The target is proteinase inhibitor I13, from Pentapetalae: MVGSSASVETETSPNATTRPRYPPCVSDFCTSPLCCAQGYKYQWPKLVGKSKQQAKAVIEKDNPLVRVVVLPPGAIGLGDFCCNRVYLYVDRNGKTISVPRVG

The starting antibody Fv, with its heavy (HC) and light (LC) chains each numbered sequentially: VH: QVQLVQSGAEVKKPGASVKVSCRASGYISKGGVFSWVRQAPGQGLEWMGWINLRRGIADYSQKLQGRVTMTTDTSTNTVYMELRTLQSDDTAVYYCARDRSDDDDSSIFSHLAVWGQGTTVTVSS VL: DVVMTQSPLSLPVTLGQPASISCRSSQSFLHYDSDKAINWFQQGPGQSPRRLIYKVSNRSSGVPDRFSGSGSGTDFTLKISRVEAEDVGVYYCMQSLFKPITFGGGTKVEIK

Modelled complex:
Amino acid sequence: MVGSSASVETETSPNATTRPRYPPCVSDFCTSPLCCAQGYKYQWPKLVGKSKQQAKAVIEKDNPLVRVVVLPPGAIGLGDFCCNRVYLYVDRNGKTISVPRVG
Amino acid sequence: QVQLVQSGAEVKKPGASVKVSCRASGYISKGGVFSWVRQAPGQGLEWMGWINLRRGIADYSQKLQGRVTMTTDTSTNTVYMELRTLQSDDTAVYYCARDRSDDDDSSIFSHLAVWGQGTTVTVSS
Amino acid sequence: DVVMTQSPLSLPVTLGQPASISCRSSQSFLHYDSDKAINWFQQGPGQSPRRLIYKVSNRSSGVPDRFSGSGSGTDFTLKISRVEAEDVGVYYCMQSLFKPITFGGGTKVEIK
Repeated sequence: MVGSSASVETETSPNATTRPRYPPCVSDFCTSPLCCAQGYKYQWPKLVGKSKQQAKAVIEKDNPLVRVVVLPPGAIGLGDFCCNRVYLYVDRNGKTISVPRVG
Repeated sequence: QVQLVQSGAEVKKPGASVKVSCRASGYISKGGVFSWVRQAPGQGLEWMGWINLRRGIADYSQKLQGRVTMTTDTSTNTVYMELRTLQSDDTAVYYCARDRSDDDDSSIFSHLAVWGQGTTVTVSS
Repeated sequence: DVVMTQSPLSLPVTLGQPASISCRSSQSFLHYDSDKAINWFQQGPGQSPRRLIYKVSNRSSGVPDRFSGSGSGTDFTLKISRVEAEDVGVYYCMQSLFKPITFGGGTKVEIK
């Protein structure tokens, strides 16, 4: 149900918006990944254990409105919530250690 | 003009609690993430935790987990920090700091951009 | 916790001369393609801290261009190209990648 991206077209409706890829943070007043979805995937449970490179590629292919930000275990991140970002927590061996989610 | 204005100085006895407020004004972008940082007399800076004003979700330093509570009031753009079971070594200036100014680029590593004036808390028996 | 070790602890400087402050972390930040979690603060006498630098080398708004930051891995540096009277105070580095956020012990800059 995601509306078409208005890639290079000017907005043709006062309510139509496109979300830029992170940065900057775009919250769209959401507090949950589902609120951000716009018909795209917003969490990736099956990527736990996958390499950083593989996980990033899958995420950004599945959701063209997000950018992956890679963090180490225990990283604090930012406390904001962004519809255009996915934190990817990766251990020293380059493996994804938690479910990536929009946020 | 962007400002963080904190509540006034407090004198407390050991075992008491203190609640410090921090009101943000002049920001074009409302909300944000606010840290609390304290500084004991003649000492360096210690991060206590942060809270997302709009979400009301906090993350505390492990050292203070169980003694600190941070809360928000979105209608007044205010965050609060309460520290319980005070001891004399909790004597410090308590600062709030917003992670981003309105002038920052949108970086994930932009922290503690704008600071309040500080609130002196003295714990004495 | 990540320990941030600053040197020197005290830095007397002649007006108009350069100053350099070092900050070393107990853990490397290179693993995640970012040393960008390093920030620098100045605290003048009796004042609140003020952020000077974020993302290792980005100056905060209103910070003069005589301040610059650099570094990677475990080793980070703040430089003041020509010290002015208002530059006195204690300078802190800070890492914001690992919880808890931790500061260096401070470097007191004073005019000789």

All structures and binding outcomes here come from computed predictions, not from measurement.

Q: HC N52, in CDR-H2, hydrogen-bonds to the backbone of target G79, while HC D59 grazes target I76. Would HC N52V/D59T make the binder better?

A: Probably not; it looks worse than the start, which remains the running best. The mutant cannot be placed reliably on the target. Valine's side chain cannot hydrogen-bond, which may account for the loss, though the other edit could contribute.

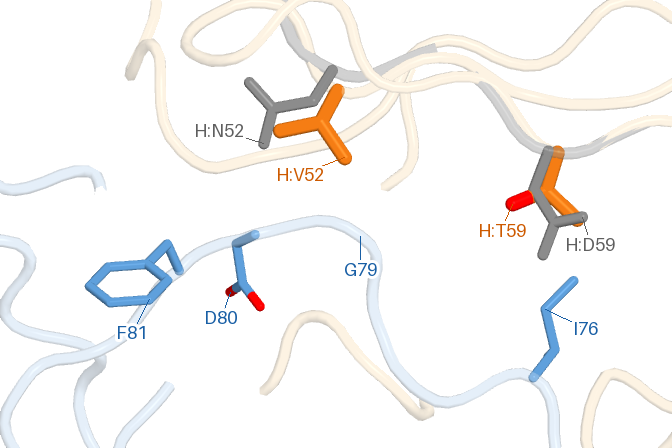
HC N52V/D59T overlaid on the earlier pose near target I76 and G79, with old side chains gray, new ones orange and target residues blue. The close-ups each come from a single predicted structure, whose polar contacts are dashed; the text goes by what most predictions agree on, which may be fewer bonds.

Q: HC I108, in CDR-H3, rests against target Y22 and L78. LC L97, in CDR-L3, touches target P72 and A75 and pairs backbones with I76. Would HC I108V with LC L97Y hurt the binder's grip?

A: Yes, it is predicted to weaken binding. No dependable pose emerges. Valine may offer too little surface, or tyrosine may crowd the backbone pairing.

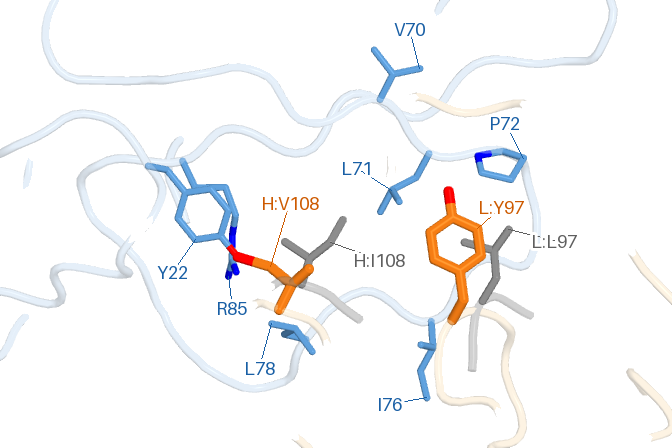
HC I108V and LC L97Y near target Y22, P72, I76 and L78.

Q: HC W50, in CDR-H2, lies along target I76 through G79, and HC I108 touches target Y22 and L78. Is HC W50D/I108L worth it?

A: Probably not; binding is predicted to fall sharply, and the pose is uncertain. Replacing a broad ring with a small charged group beside nonpolar target residues seems the likelier cause.

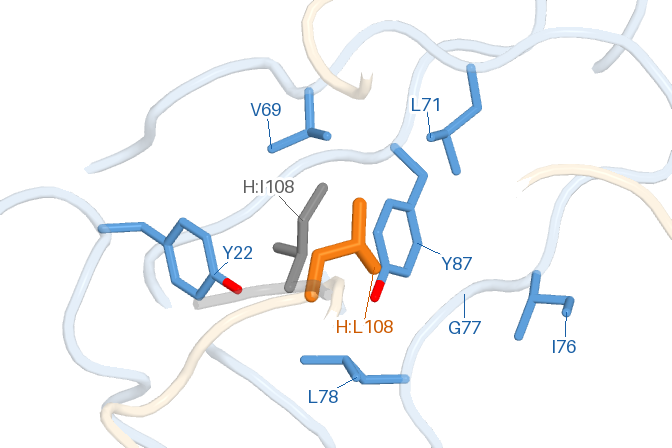
HC I108L near target Y22, L78 and Y87.

Q: HC I108 still sits against target Y22 and L78, and LC F98, in CDR-L3, against target P72. Would HC I108D with LC F98W make the binder better?

A: Probably, yes, and by a lot, so this mutant becomes the running best. The pose shifts. HC D108 forms a salt bridge with target R85, and both hydrogen-bonds to and leans on Y22 and Y87. LC W98 stays on target P72. HC W50 and N52 gain hydrogen bonds to the target backbone, HC V33 moves from target G79 to L78, and contacts with target F81 and A75 are lost. The carboxylate plausibly satisfies polar groups that isoleucine could not, although the tryptophan may share the credit.

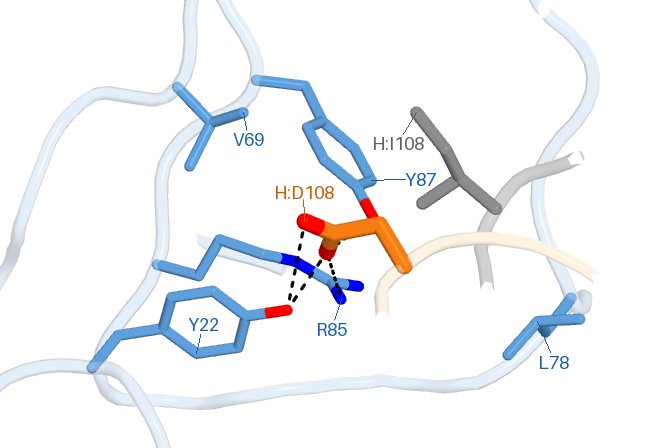
HC I108D with target Y22, R85 and Y87.

Q: Neither HC K30, in CDR-H1, nor LC K36, in CDR-L1, touches the target consistently. Would HC K30R with LC K36G hurt the grip?

A: No, it is predicted to improve it, and both edits join the running best. Neither new residue makes steady contact. LC I101 settles against target I76, while HC W50 loses its packing against target G77 and HC N52 its bond to target L78. These contacts do not explain the gain.

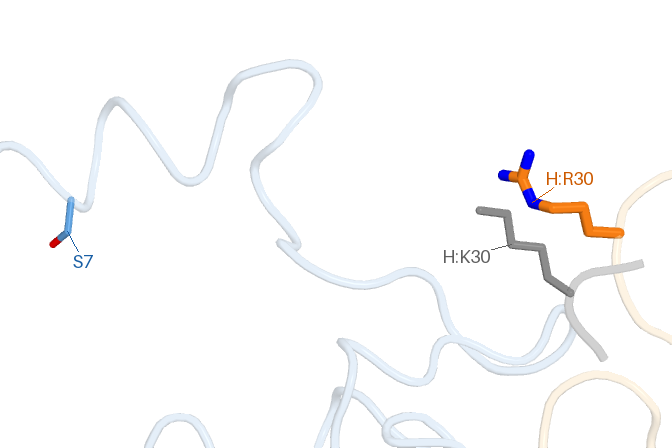
HC K30R with target S7.

Q: HC S110, in CDR-H3, only brushes target L78, as LC S96, in CDR-L3, does target I76. Is HC S110R with LC S96D worth trying?

A: Probably not; predicted binding falls far below the running best. The arginine reaches target L78 and the new aspartate stays marginal, but the pose shifts, and HC D108 loses its salt bridge to target R85 and its bond to Y87. New charges beside nonpolar residues may be dislodging that anchor.

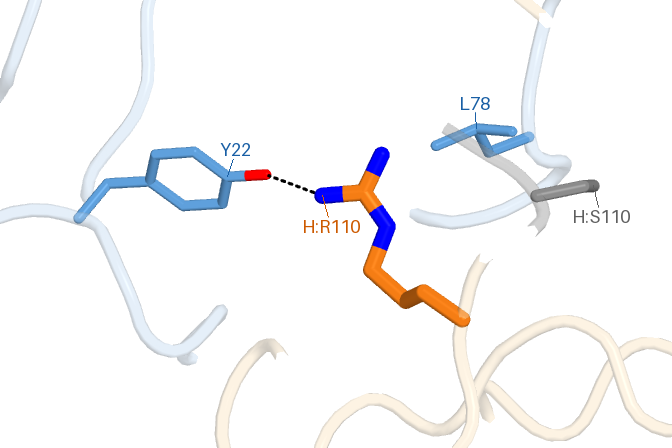
HC S110R near target Y22 and L78, with the old binder overlaid on the new pose.

Q: HC D99, in CDR-H3, skims target L78. LC D33, in CDR-L1, lies against target V69 and V70, bonding to the V70 backbone through both its backbone and its side chain. Would HC D99E with LC D33S make the binder better?

A: Probably not; it looks worse. The serine keeps the aspartate's contacts, and the glutamate now presses on target L78. Bringing a charge closer to leucine may be costly, but the contacts give no clear explanation.

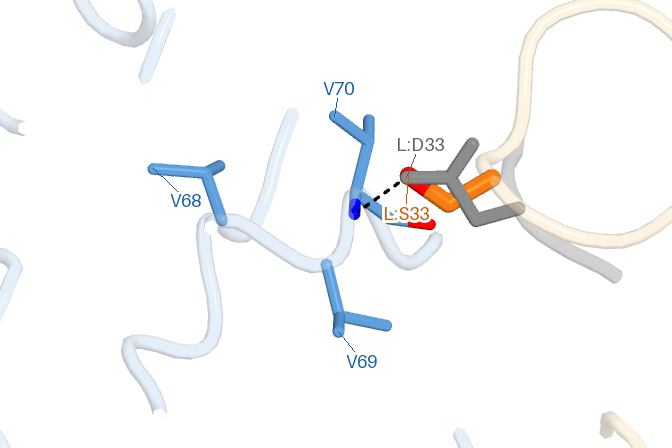
LC D33S along target V68, V69 and V70.

Q: HC D108 engages target Y22, R85 and Y87, while LC Y32, in CDR-L1, covers target V70, L71, P72 and V90. Would HC D108K with LC Y32M hurt the grip?

A: Yes, it is expected to weaken binding greatly. In a shifted pose, the lysine lies against target L71, I76, G77 and Y87 without a salt bridge, and the methionine keeps only L71 and P72. New hydrogen bonds from HC S106 to target P23 and R85 do not compensate. Reversing the charge near target R85 and removing the ring probably both matter.

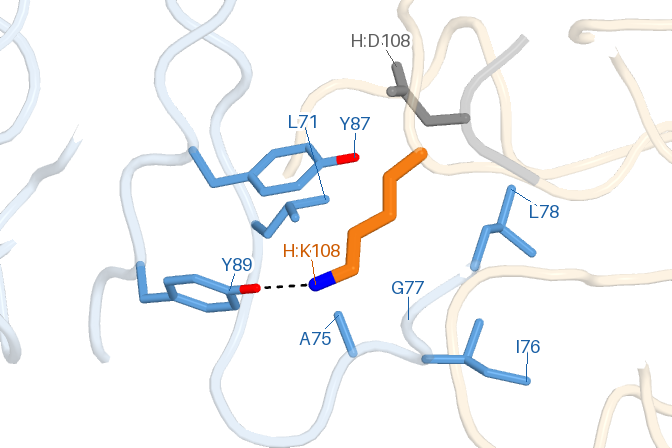
HC D108K among target L71, I76, G77 and Y87.

Q: HC S106, in CDR-H3, lightly touches target P23 and P24, near the polar network around HC D108. Is HC S106M/D108F worth it?

A: Probably not; binding is predicted to fall. The methionine meets target P24, and the phenylalanine meets Y22, V69 and R85, but the salt bridge and tyrosine hydrogen bonds are gone. Nonpolar contact seems an incomplete substitute for them.

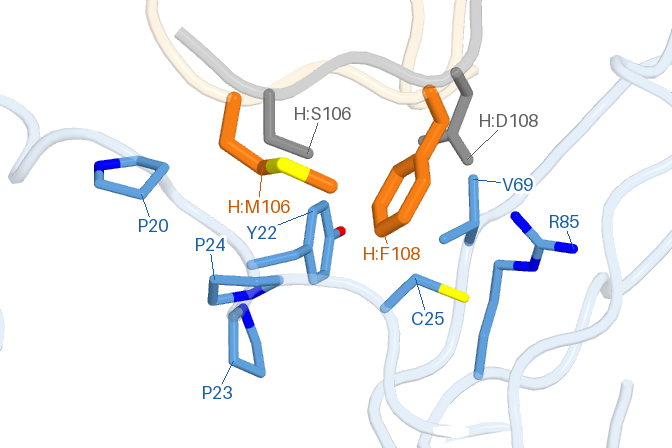
HC S106M/D108F near target Y22, P24, V69 and R85.

Q: HC F109, in CDR-H3, rests on target L71, and LC Q27, in CDR-L1, grazes target R92. Would HC F109M with LC Q27Y make the binder better?

A: Probably not; it looks much worse. The methionine only skims target L71, G77 and L78, and the tyrosine just reaches P72. The pose shifts, separating HC W47 from target I76 and HC R55 from the G79 backbone. A rigid ring may brace this spot better than a flexible chain.

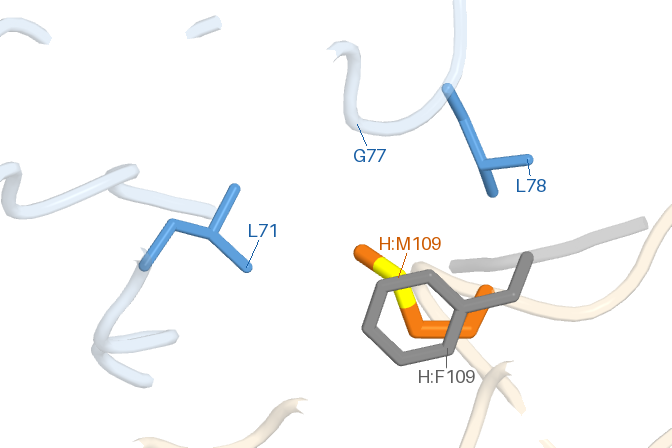
HC F109M near target L71, G77 and L78.

Q: HC I57, in CDR-H2, has faint contact with target G79, while LC Y32 spans target V70, L71, P72 and V90. Would HC I57N with LC Y32L hurt the grip?

A: Yes, a large loss is predicted. The asparagine remains peripheral, and the leucine holds only target P72. Neighboring LC D33 loses target V69 and its backbone pairing with V70. Like methionine earlier, leucine appears unable to cover the patch that tyrosine does.

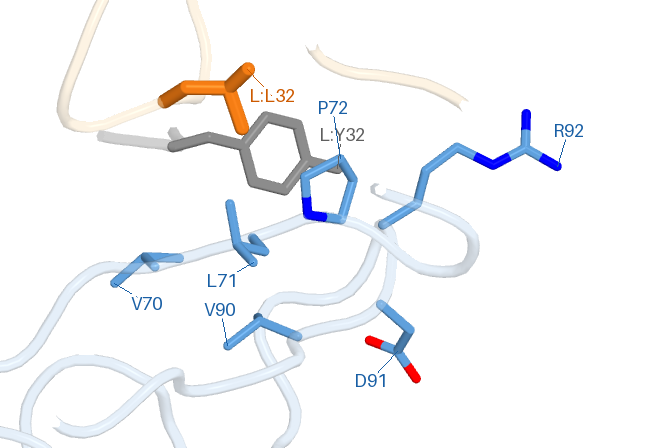
LC Y32L near target V70, L71, P72 and V90.

Q: HC R55, in CDR-H2, hydrogen-bonds to the backbone of target G79, and LC D33 to that of target V70. Is HC R55Y with LC D33G worth trying?

A: Probably not; predicted binding drops steeply, with no trustworthy pose. Glycine lacks the bonding side chain that aspartate and serine offer and may loosen the loop, while tyrosine may miss arginine's bond.

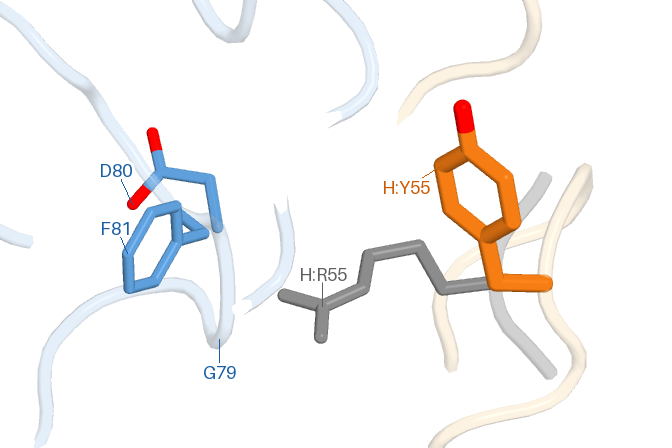
HC R55Y overlaid on the earlier pose near target G79, D80 and F81.

Q: HC V33, in CDR-H1, contacts target L78, and HC F109 contacts target L71. Would HC V33M/F109M make the binder better?

A: Probably not; it looks far worse. The pose moves, HC M33 touches target G79 instead, and HC M109 has no lasting contact. HC W47 again leaves target I76, and HC R55 again loses its bond. The same losses with a different partner edit point toward HC F109M, without proving it responsible.

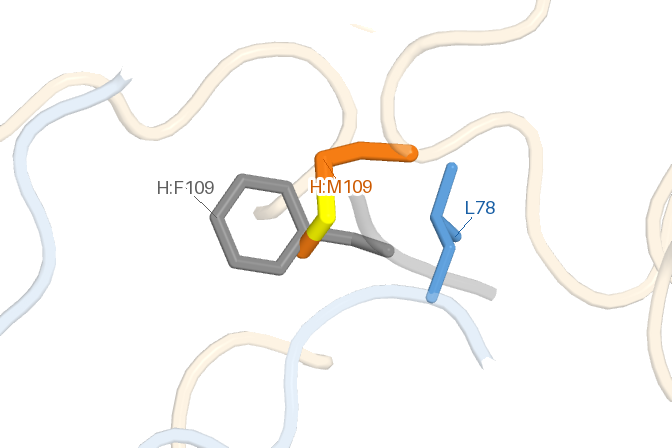
HC F109M near target L78, with the old binder overlaid on the new pose.

Q: HC D108 bridges to target R85 and bonds to Y22 and Y87. LC L97 touches target P72 and pairs backbones with I76. Would HC D108Q with LC L97R hurt the grip?

A: Yes, modelled binding is much weaker, and the mutant's placement is unresolved. Glutamine can hydrogen-bond but cannot form a salt bridge, and arginine brings charge to a nonpolar spot. Either could be to blame.

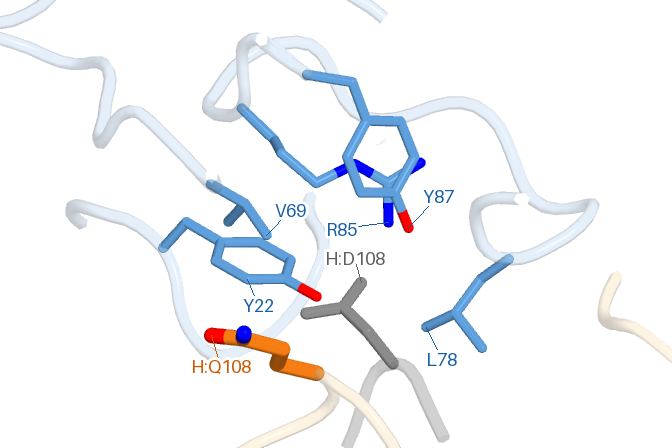
HC D108Q near target Y22, R85 and Y87.

Q: HC W50 covers target I76, L78 and G79 and hydrogen-bonds to the G77 backbone. LC K99, in CDR-L3, touches target I76 and pairs backbones with G74. Is HC W50L with LC K99I worth it?

A: Probably not; a steep fall in binding is predicted. The leucine makes no sustained contact, and the isoleucine keeps target I76 but loses the G74 bond. Together with the earlier aspartate, this suggests the site needs tryptophan's breadth and ring NH, beyond simple hydrophobicity.

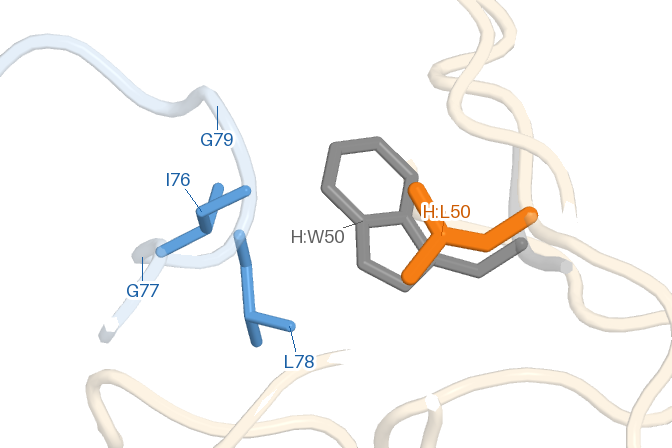
HC W50L beside target I76, G77, L78 and G79.

Q: LC D33 runs along target V69 and V70, and LC I101, in CDR-L3, touches target I76. Would LC D33R/I101V make the binder better?

A: Probably not; it looks much worse, and no convincing pose is found. Arginine may be too long to bond to the nearby target backbone, and valine may loosen the fit around I76.

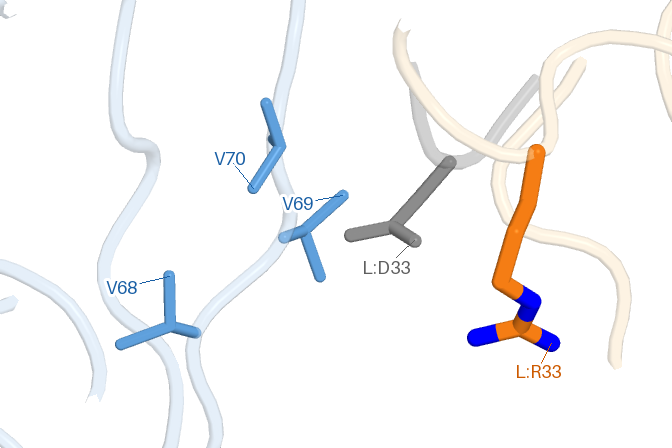
LC D33R overlaid on the earlier pose along target V68, V69 and V70.

The overall best carries HC K30R/I108D and LC K36G/F98W. Its modelled interface is confident, and it is predicted to bind far better than the start.

Its sequence is: VH: QVQLVQSGAEVKKPGASVKVSCRASGYISRGGVFSWVRQAPGQGLEWMGWINLRRGIADYSQKLQGRVTMTTDTSTNTVYMELRTLQSDDTAVYYCARDRSDDDDSSDFSHLAVWGQGTTVTVSS VL: DVVMTQSPLSLPVTLGQPASISCRSSQSFLHYDSDGAINWFQQGPGQSPRRLIYKVSNRSSGVPDRFSGSGSGTDFTLKISRVEAEDVGVYYCMQSLWKPITFGGGTKVEIK

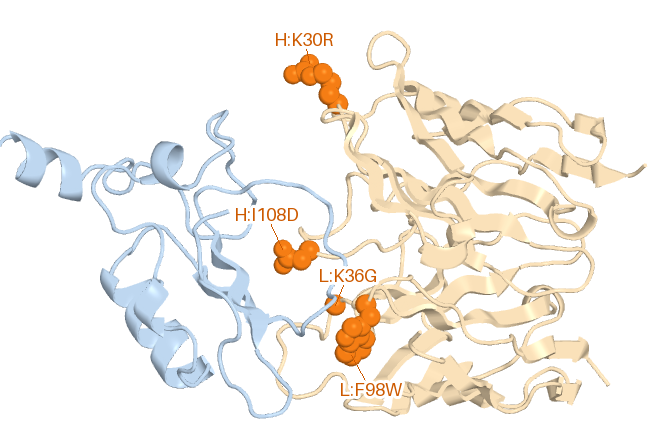
The final complex, with the target pale blue, the binder pale orange and side chains that differ from the start as orange spheres.

The predictions favor a short acidic side chain at HC 108, facing target R85, Y22 and Y87. They favor aromatic rings at LC Y32, over target V70 through P72 and V90; at HC F109, on target L71; and at HC W50, along target I76 through G79. Nonpolar HC W47, LC L97, LC W98 and LC I101 cover target P72 and I76, while HC V33 meets target L78. Exposed target backbone wants hydrogen-bond partners: LC H31 at K52, LC D33 at V70, LC K99 at G74, LC L97 at I76 and HC R55 at G79.

Because the edits come in pairs, these individual preferences remain inferences. On that footing, the predictions argue against neutralizing or reversing the charge at HC 108, trading the aromatic rings for leucine or methionine, crowding target I76 and L78 with new charges, or disturbing the backbone pairings.